The nanobody in this study covered a patch of helices, loops and a little strand on a DUF2087 domain-containing protein from Actinomycetes. This surface mixed exposed arginines and acidic side chains with alanines, prolines and aromatic rings.

Target sequence, possibly one domain of the protein: MTRQALAGALADEGRRRVFAAVVLGAADPAEVAERAGLPPREVVTALRRLTDVGLLTDADGAYAVDEPRLRDLARTPRPTRPAEAPAETVLRTFVRDGVLVGLPAQRGRRRIVLEHIARRSFAPDTAYPERAVNDALRPWCASGGSDHVTLRRYLVDELLLTRDRGVYRRP

Starting nanobody: QVQLQESGGGLVQPGGSLRLSCAASGTLENIFNIGWYRQAPGKERELVASIWRNGRINYAESVEGRFTISRDNVKNTLYLQMNSLKPEDTAMYYCRDNGAESWGQGTQVTVSS

All structures and effects on binding described here are a model's predictions, plausible but never measured. Residues are numbered sequentially along each chain, without an antibody numbering scheme.

The binder used its framework as well as its three CDR loops, with framework glutamates pairing with target Arg131 and Arg169. Each variant was made from, and compared with, the best design so far, called the reference.

## Variant 1: Arg56→Phe

Binder Arg56, in CDR2, rested against target Pro139. Replacing it with phenylalanine left the ranking about level, and the starting design remained the reference. The ring lay on the same proline, which binder Trp52 now also reached. This contact probably needed no positive charge.

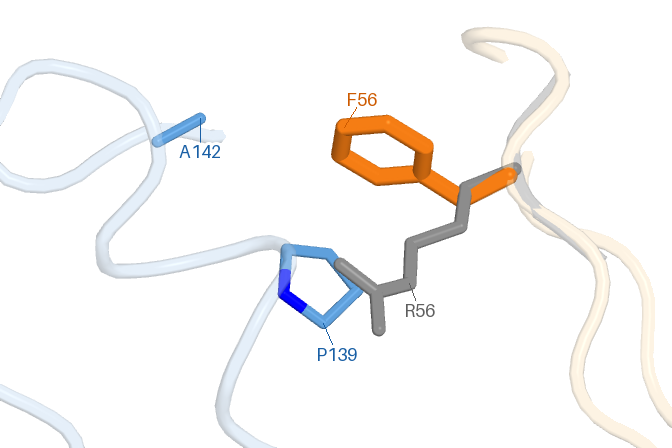
Arg56→Phe near target Pro139 and Ala142, with the old binder laid onto the new pose; the old side chain is gray, the new one orange and target residues blue. In every panel, a dashed line is a polar contact in that particular model; a bond that most other predictions lack is treated as absent in the text.

## Variant 2: Phe32→Trp

In CDR1, Phe32 lay against target Gly98, Arg120 and Trp140. Enlarging it to tryptophan brought neither a predicted gain nor a loss, so the mutation was set aside. The bigger ring met the same residues and apparently found nothing extra to hold.

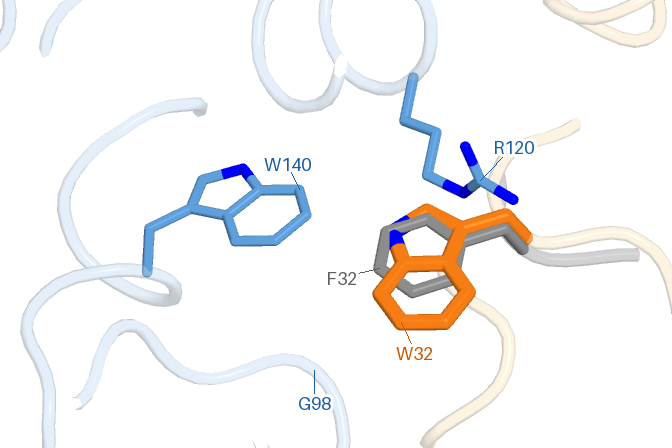
Phe32→Trp beside target Gly98, Arg120 and Trp140.

## Variant 3: Phe32→Glu

The same phenylalanine, with its contacts to target Gly98, Arg120 and Trp140, next became an acid. This variant ranked about the same, and the reference stood. Glu32 kept only Arg120, while binder Asn58 settled against target Asp135. That new contact, or an acid's compatibility with arginine, may have offset the missing ring.

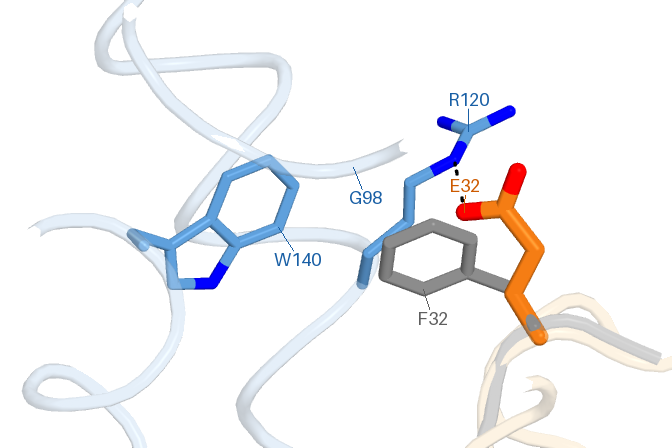
Phe32→Glu with target Gly98, Arg120 and Trp140.

## Variant 4: Arg96→Val

Arg96, at the base of CDR3, leaned on target Pro124. With valine in its place the modelled interface deteriorated, and arginine was retained. Val96 made no lasting target contact, presumably being too short. Binder Trp52 gained a contact with target Trp140, and binder Asn58 a hydrogen bond to the backbone of target Asp135, but these did not compensate.

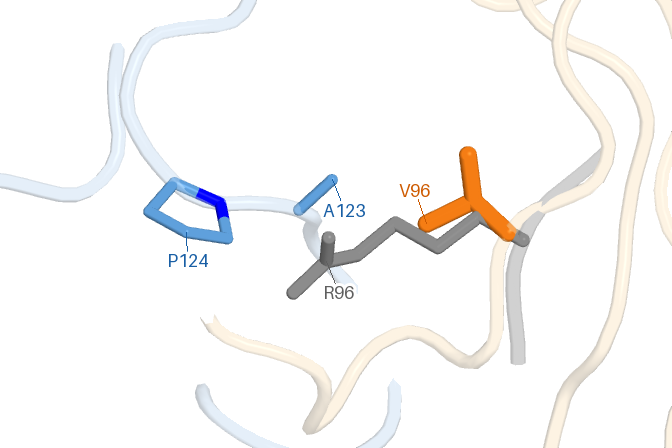
Arg96→Val near target Ala123 and Pro124.

## Variant 5: Gly99→Ala

Gly99 in CDR3 had no consistent contact with the target. Mutating it to alanine gave a better predicted binder, which became the reference. Ala99 only grazed target Arg119, which hardly explains the gain. Alanine allows fewer backbone conformations than glycine, so it may have steadied the loop.

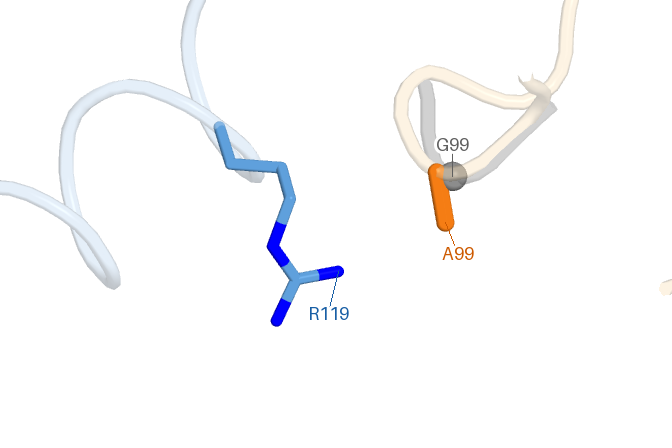
Gly99→Ala beside target Arg119.

## Variant 6: Ala99→Tyr

Binder Ala99, lightly touching target Arg119, was exchanged for tyrosine. The variant ranked far worse, and alanine stayed. Tyr99 did press against target Arg120, but accommodating so large a ring may have disturbed the way CDR3 sat on the helix.

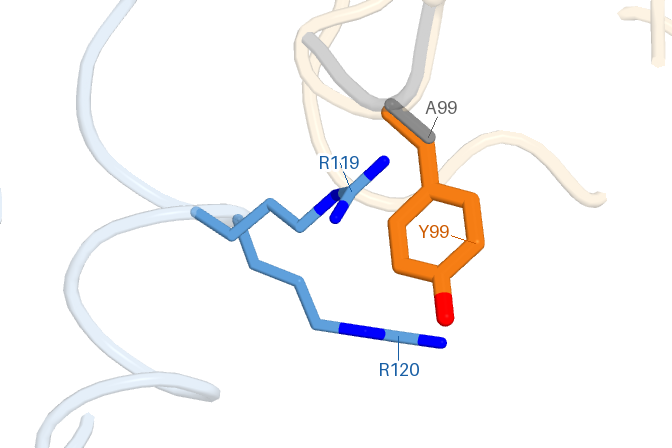
Ala99→Tyr with target Arg119 and Arg120.

## Variant 7: Asn58→Ser

Asn58 in CDR2 just brushed target Asp135. Shortening it to serine made no appreciable difference to the ranking, and the reference was unchanged. Ser58 had no stable partner on the target, suggesting that the original light contact contributed little.

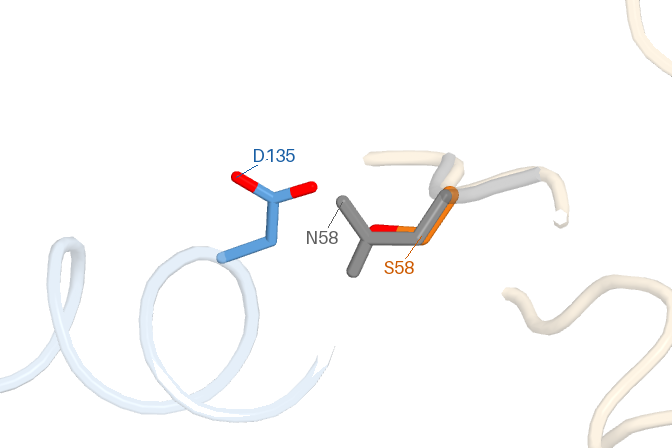
Asn58→Ser near target Asp135.

## Variant 8: Phe32→Ser

With Ala99 now in the binder, serine replaced the ring that lay on target Gly98, Arg120 and Trp140. The result was a predicted loss and was not kept. Ser32 only skimmed Arg120, and binder Trp52 lost target Ala136, although binder Asn33 gained a hydrogen bond to the Arg120 backbone. Reduced packing was the likely cost, with no negative charge to offset it as glutamate's might have.

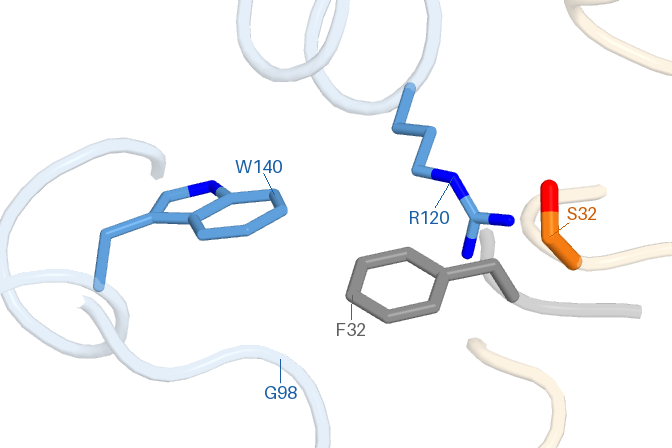
Phe32→Ser beside target Gly98, Arg120 and Trp140.

## Variant 9: Asn98→Lys

Binder Asn98, in CDR3, sat against target Ala123. Lysine here made a far poorer predicted binder, and the reference held. The variant could not be placed reliably on the target, so its contacts are unknown. A long, positive side chain may have been unwelcome near target Arg119 and Arg120.

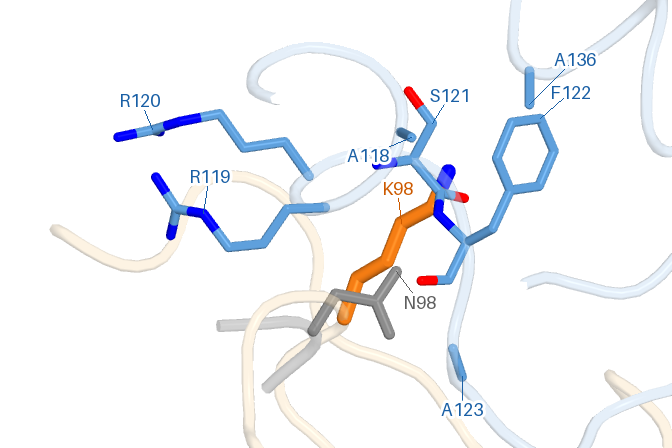
Asn98→Lys, laid onto the earlier design's pose, with target Ala118 through Ala123 and Ala136.

## Variant 10: Phe32→Trp with Ala99

Tryptophan again replaced the phenylalanine touching target Gly98, Arg120 and Trp140, this time in the Ala99 reference. It was inferior by the score and was dropped. Trp32 kept the same partners, so the contacts do not explain the loss. A mutation that is neutral in one background need not be neutral in another.

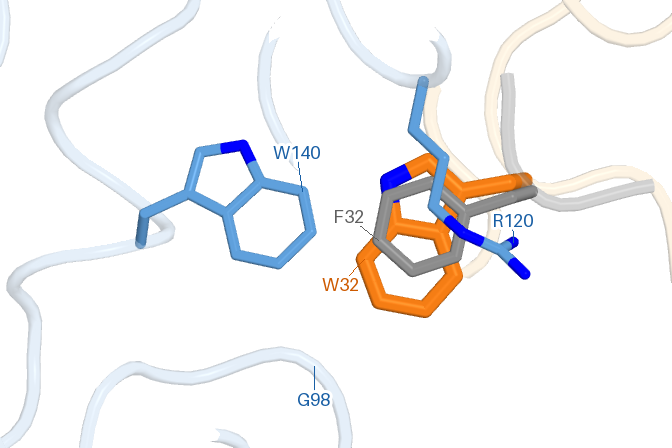
Phe32→Trp among target Gly98, Arg120 and Trp140.

## Variant 11: Trp52→Phe

Trp52 in CDR2 spanned target Ser121 and Ala136. When it was reduced to phenylalanine the design ranked worse, so tryptophan remained. Phe52 held on to Ala136 but lost Ser121, suggesting that the broader indole ring was needed to cover both.

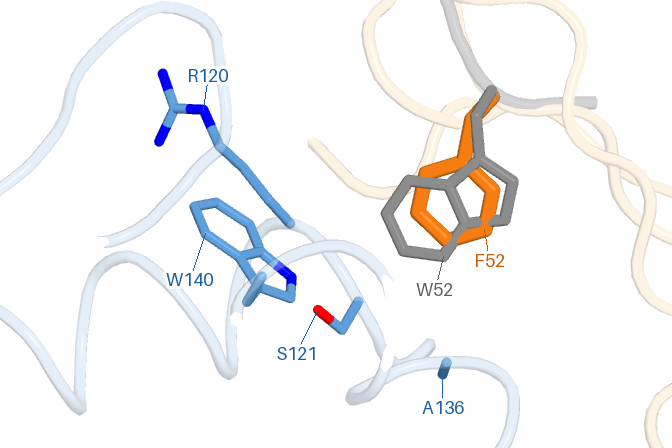
Trp52→Phe with target Arg120, Ser121, Ala136 and Trp140.

## Variant 12: Phe32→Ala

Binder Phe32, still against target Gly98, Arg120 and Trp140, was cut back to alanine. The modelled interface deteriorated, leaving the reference in place. Ala32 made only glancing contact with Arg120, and binder Asn33 again bonded to that residue's backbone. As with serine, the hydrogen bond apparently could not replace the ring's packing.

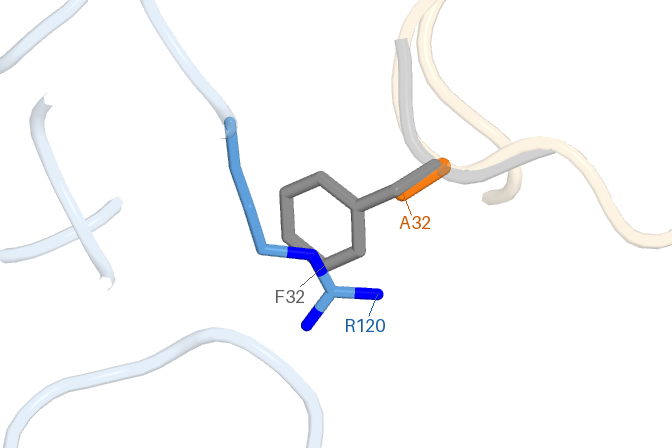
Phe32→Ala near target Arg120, with the old binder laid onto the new pose.

## Variant 13: Asn58→Glu

Glutamate took the place of binder Asn58, at the edge of target Asp135. A large predicted loss followed, and the mutation was discarded. Glu58 pressed against Asp135, bringing negative charges together. Since serine had been tolerated, repulsion is a likelier cause than the removal of asparagine.

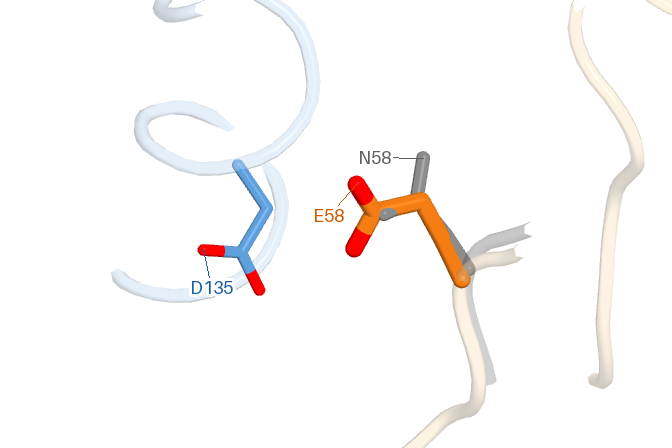
Asn58→Glu beside target Asp135.

## Variant 14: Asn33→Tyr

Asn33 in CDR1, in faint contact with target Arg120, was mutated to tyrosine. This variant was far inferior by the score and went no further. Tyr33 merely brushed target Arg120 and Ser121. Those contacts leave the size of the loss unexplained, though the ring may have fitted poorly among the binder's loops.

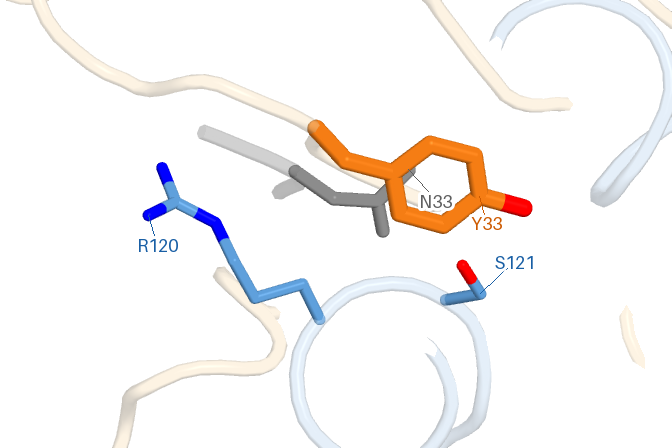
Asn33→Tyr with target Arg120 and Ser121.

## Variant 15: Asn98→Asp

Binder Asn98, resting on target Ala123, was changed to its acidic counterpart. The design ranked far worse, and the reference was kept. Asp98 lay against target Arg120 and formed a salt bridge with it, while binder Arg96 took up the Ala123 contact. The ion pair may not have repaid the cost of partly burying a charge or shifting the loop.

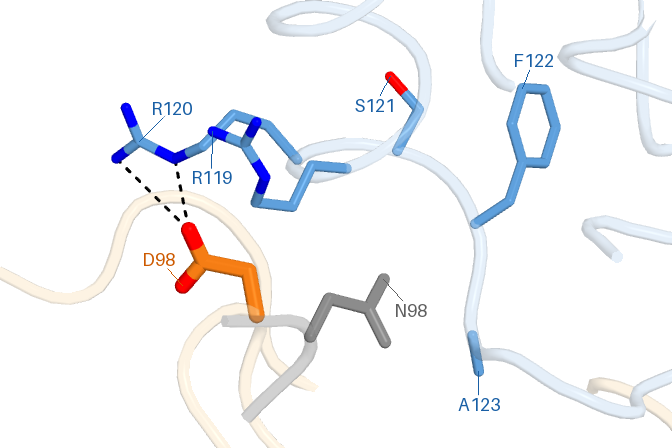
Asn98→Asp alongside target Arg119 through Ala123.

## Variant 16: Asn98→Pro

Proline was substituted for the same asparagine next to target Ala123. The modelled interface improved, and this variant, carrying Pro98 and Ala99, became the reference.

Pro98 nestled against target Arg120, Ser121, Phe122 and Ala123, and its backbone accepted a hydrogen bond from target Arg170. Binder Ala99 now lay on target Arg119, with a hydrogen bond between their backbones, and binder Asn33 bonded to the backbone of target Arg120. Compact and uncharged, unlike lysine or aspartate, proline probably fixed CDR3 in a shape matching this surface.

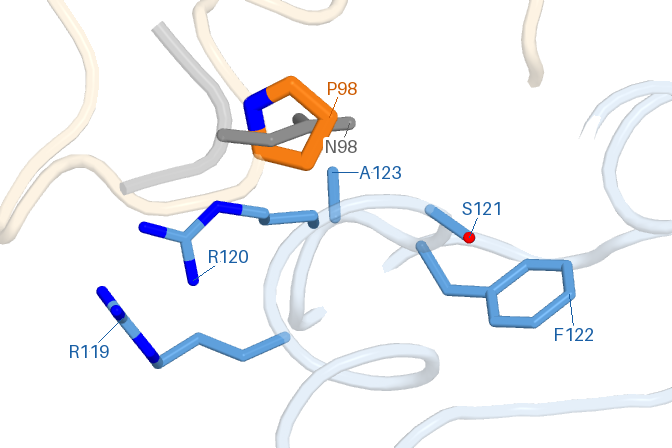
Asn98→Pro alongside target Arg119 through Ala123.

## Variant 17: Arg56→Val

In the new reference, binder Arg56, lying on target Pro139, was shortened to valine. The variant was a comparable predicted binder and was not adopted. Val56 scarcely reached Pro139, and binder Phe32 lost its contact with target Arg120. Together with the phenylalanine result, this suggested a permissive position.

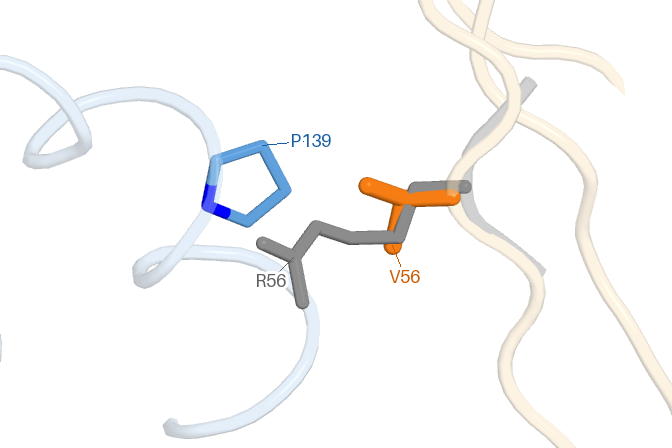
Arg56→Val near target Pro139.

## Variant 18: Ala99→Ile

Binder Ala99, held to target Arg119 by packing and a backbone hydrogen bond, became isoleucine. The ranking hardly moved, so alanine was retained. Ile99 touched both Arg119 and Arg120 of the target but lacked that hydrogen bond, and binder Pro98 lost its links to target Ala123 and Arg170. The added packing seems to have roughly balanced these losses.

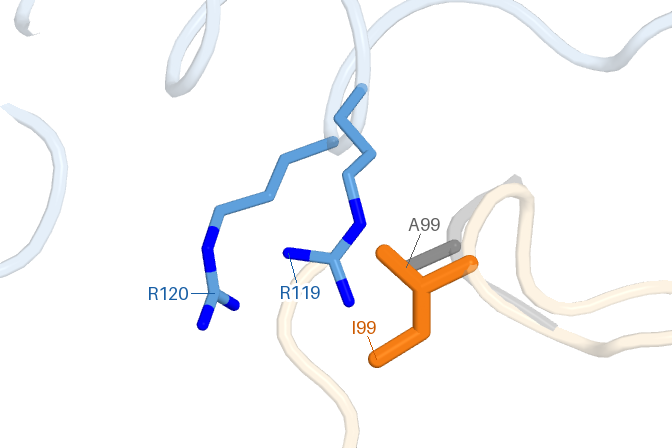
Ala99→Ile with target Arg119 and Arg120.

## The resulting design and its interface

The best design overall was variant 16, combining Gly99→Ala and Asn98→Pro. It ranked far better than the starting nanobody, and its interface was predicted with confidence.

Final nanobody: QVQLQESGGGLVQPGGSLRLSCAASGTLENIFNIGWYRQAPGKERELVASIWRNGRINYAESVEGRFTISRDNVKNTLYLQMNSLKPEDTAMYYCRDPAAESWGQGTQVTVSS

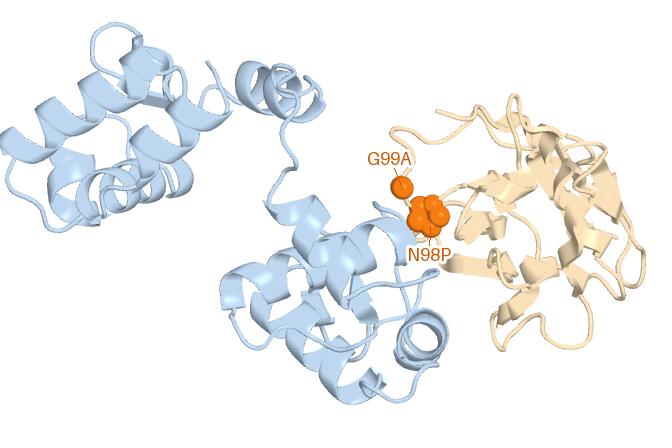
The whole final complex, with the target pale blue, the binder pale orange and the side chains from Asn98→Pro and Gly99→Ala as orange spheres.

The predictions favored a compact, probably stiffer CDR3 against target Arg119 through Ala123. Binder position 98 did best with proline and poorly with either charge tried, even when a salt bridge formed. Position 99 preferred alanine to glycine and, beside Pro98, tolerated isoleucine. At position 96, the long arginine reaching target Pro124 did better than valine.

In the other loops, the predictions favored Trp52 across target Ser121, Ala136 and Pro139, and Phe32 against target Gly98, Arg120 and Trp140, although glutamate and tryptophan had matched Phe32 in the starting background. Small, neutral polar residues suited binder positions 33 and 58, whose asparagines ended up bonded to the target backbone. Position 56 accepted varied chemistry.

The framework contacts persisted but were never tested by mutation. Binder Tyr37, Leu47 and Trp103 covered the target loop from Ala123 to Tyr128, and binder Arg45 shared a backbone hydrogen bond with target Ala127. Binder Glu44 paired with target Arg169, and Glu61 and Glu64 with target Arg131.

The changes that the predictions most strongly disfavored in the binder were tyrosine at 33 or 99, lysine or aspartate at 98, and a glutamate at 58 facing target Asp135.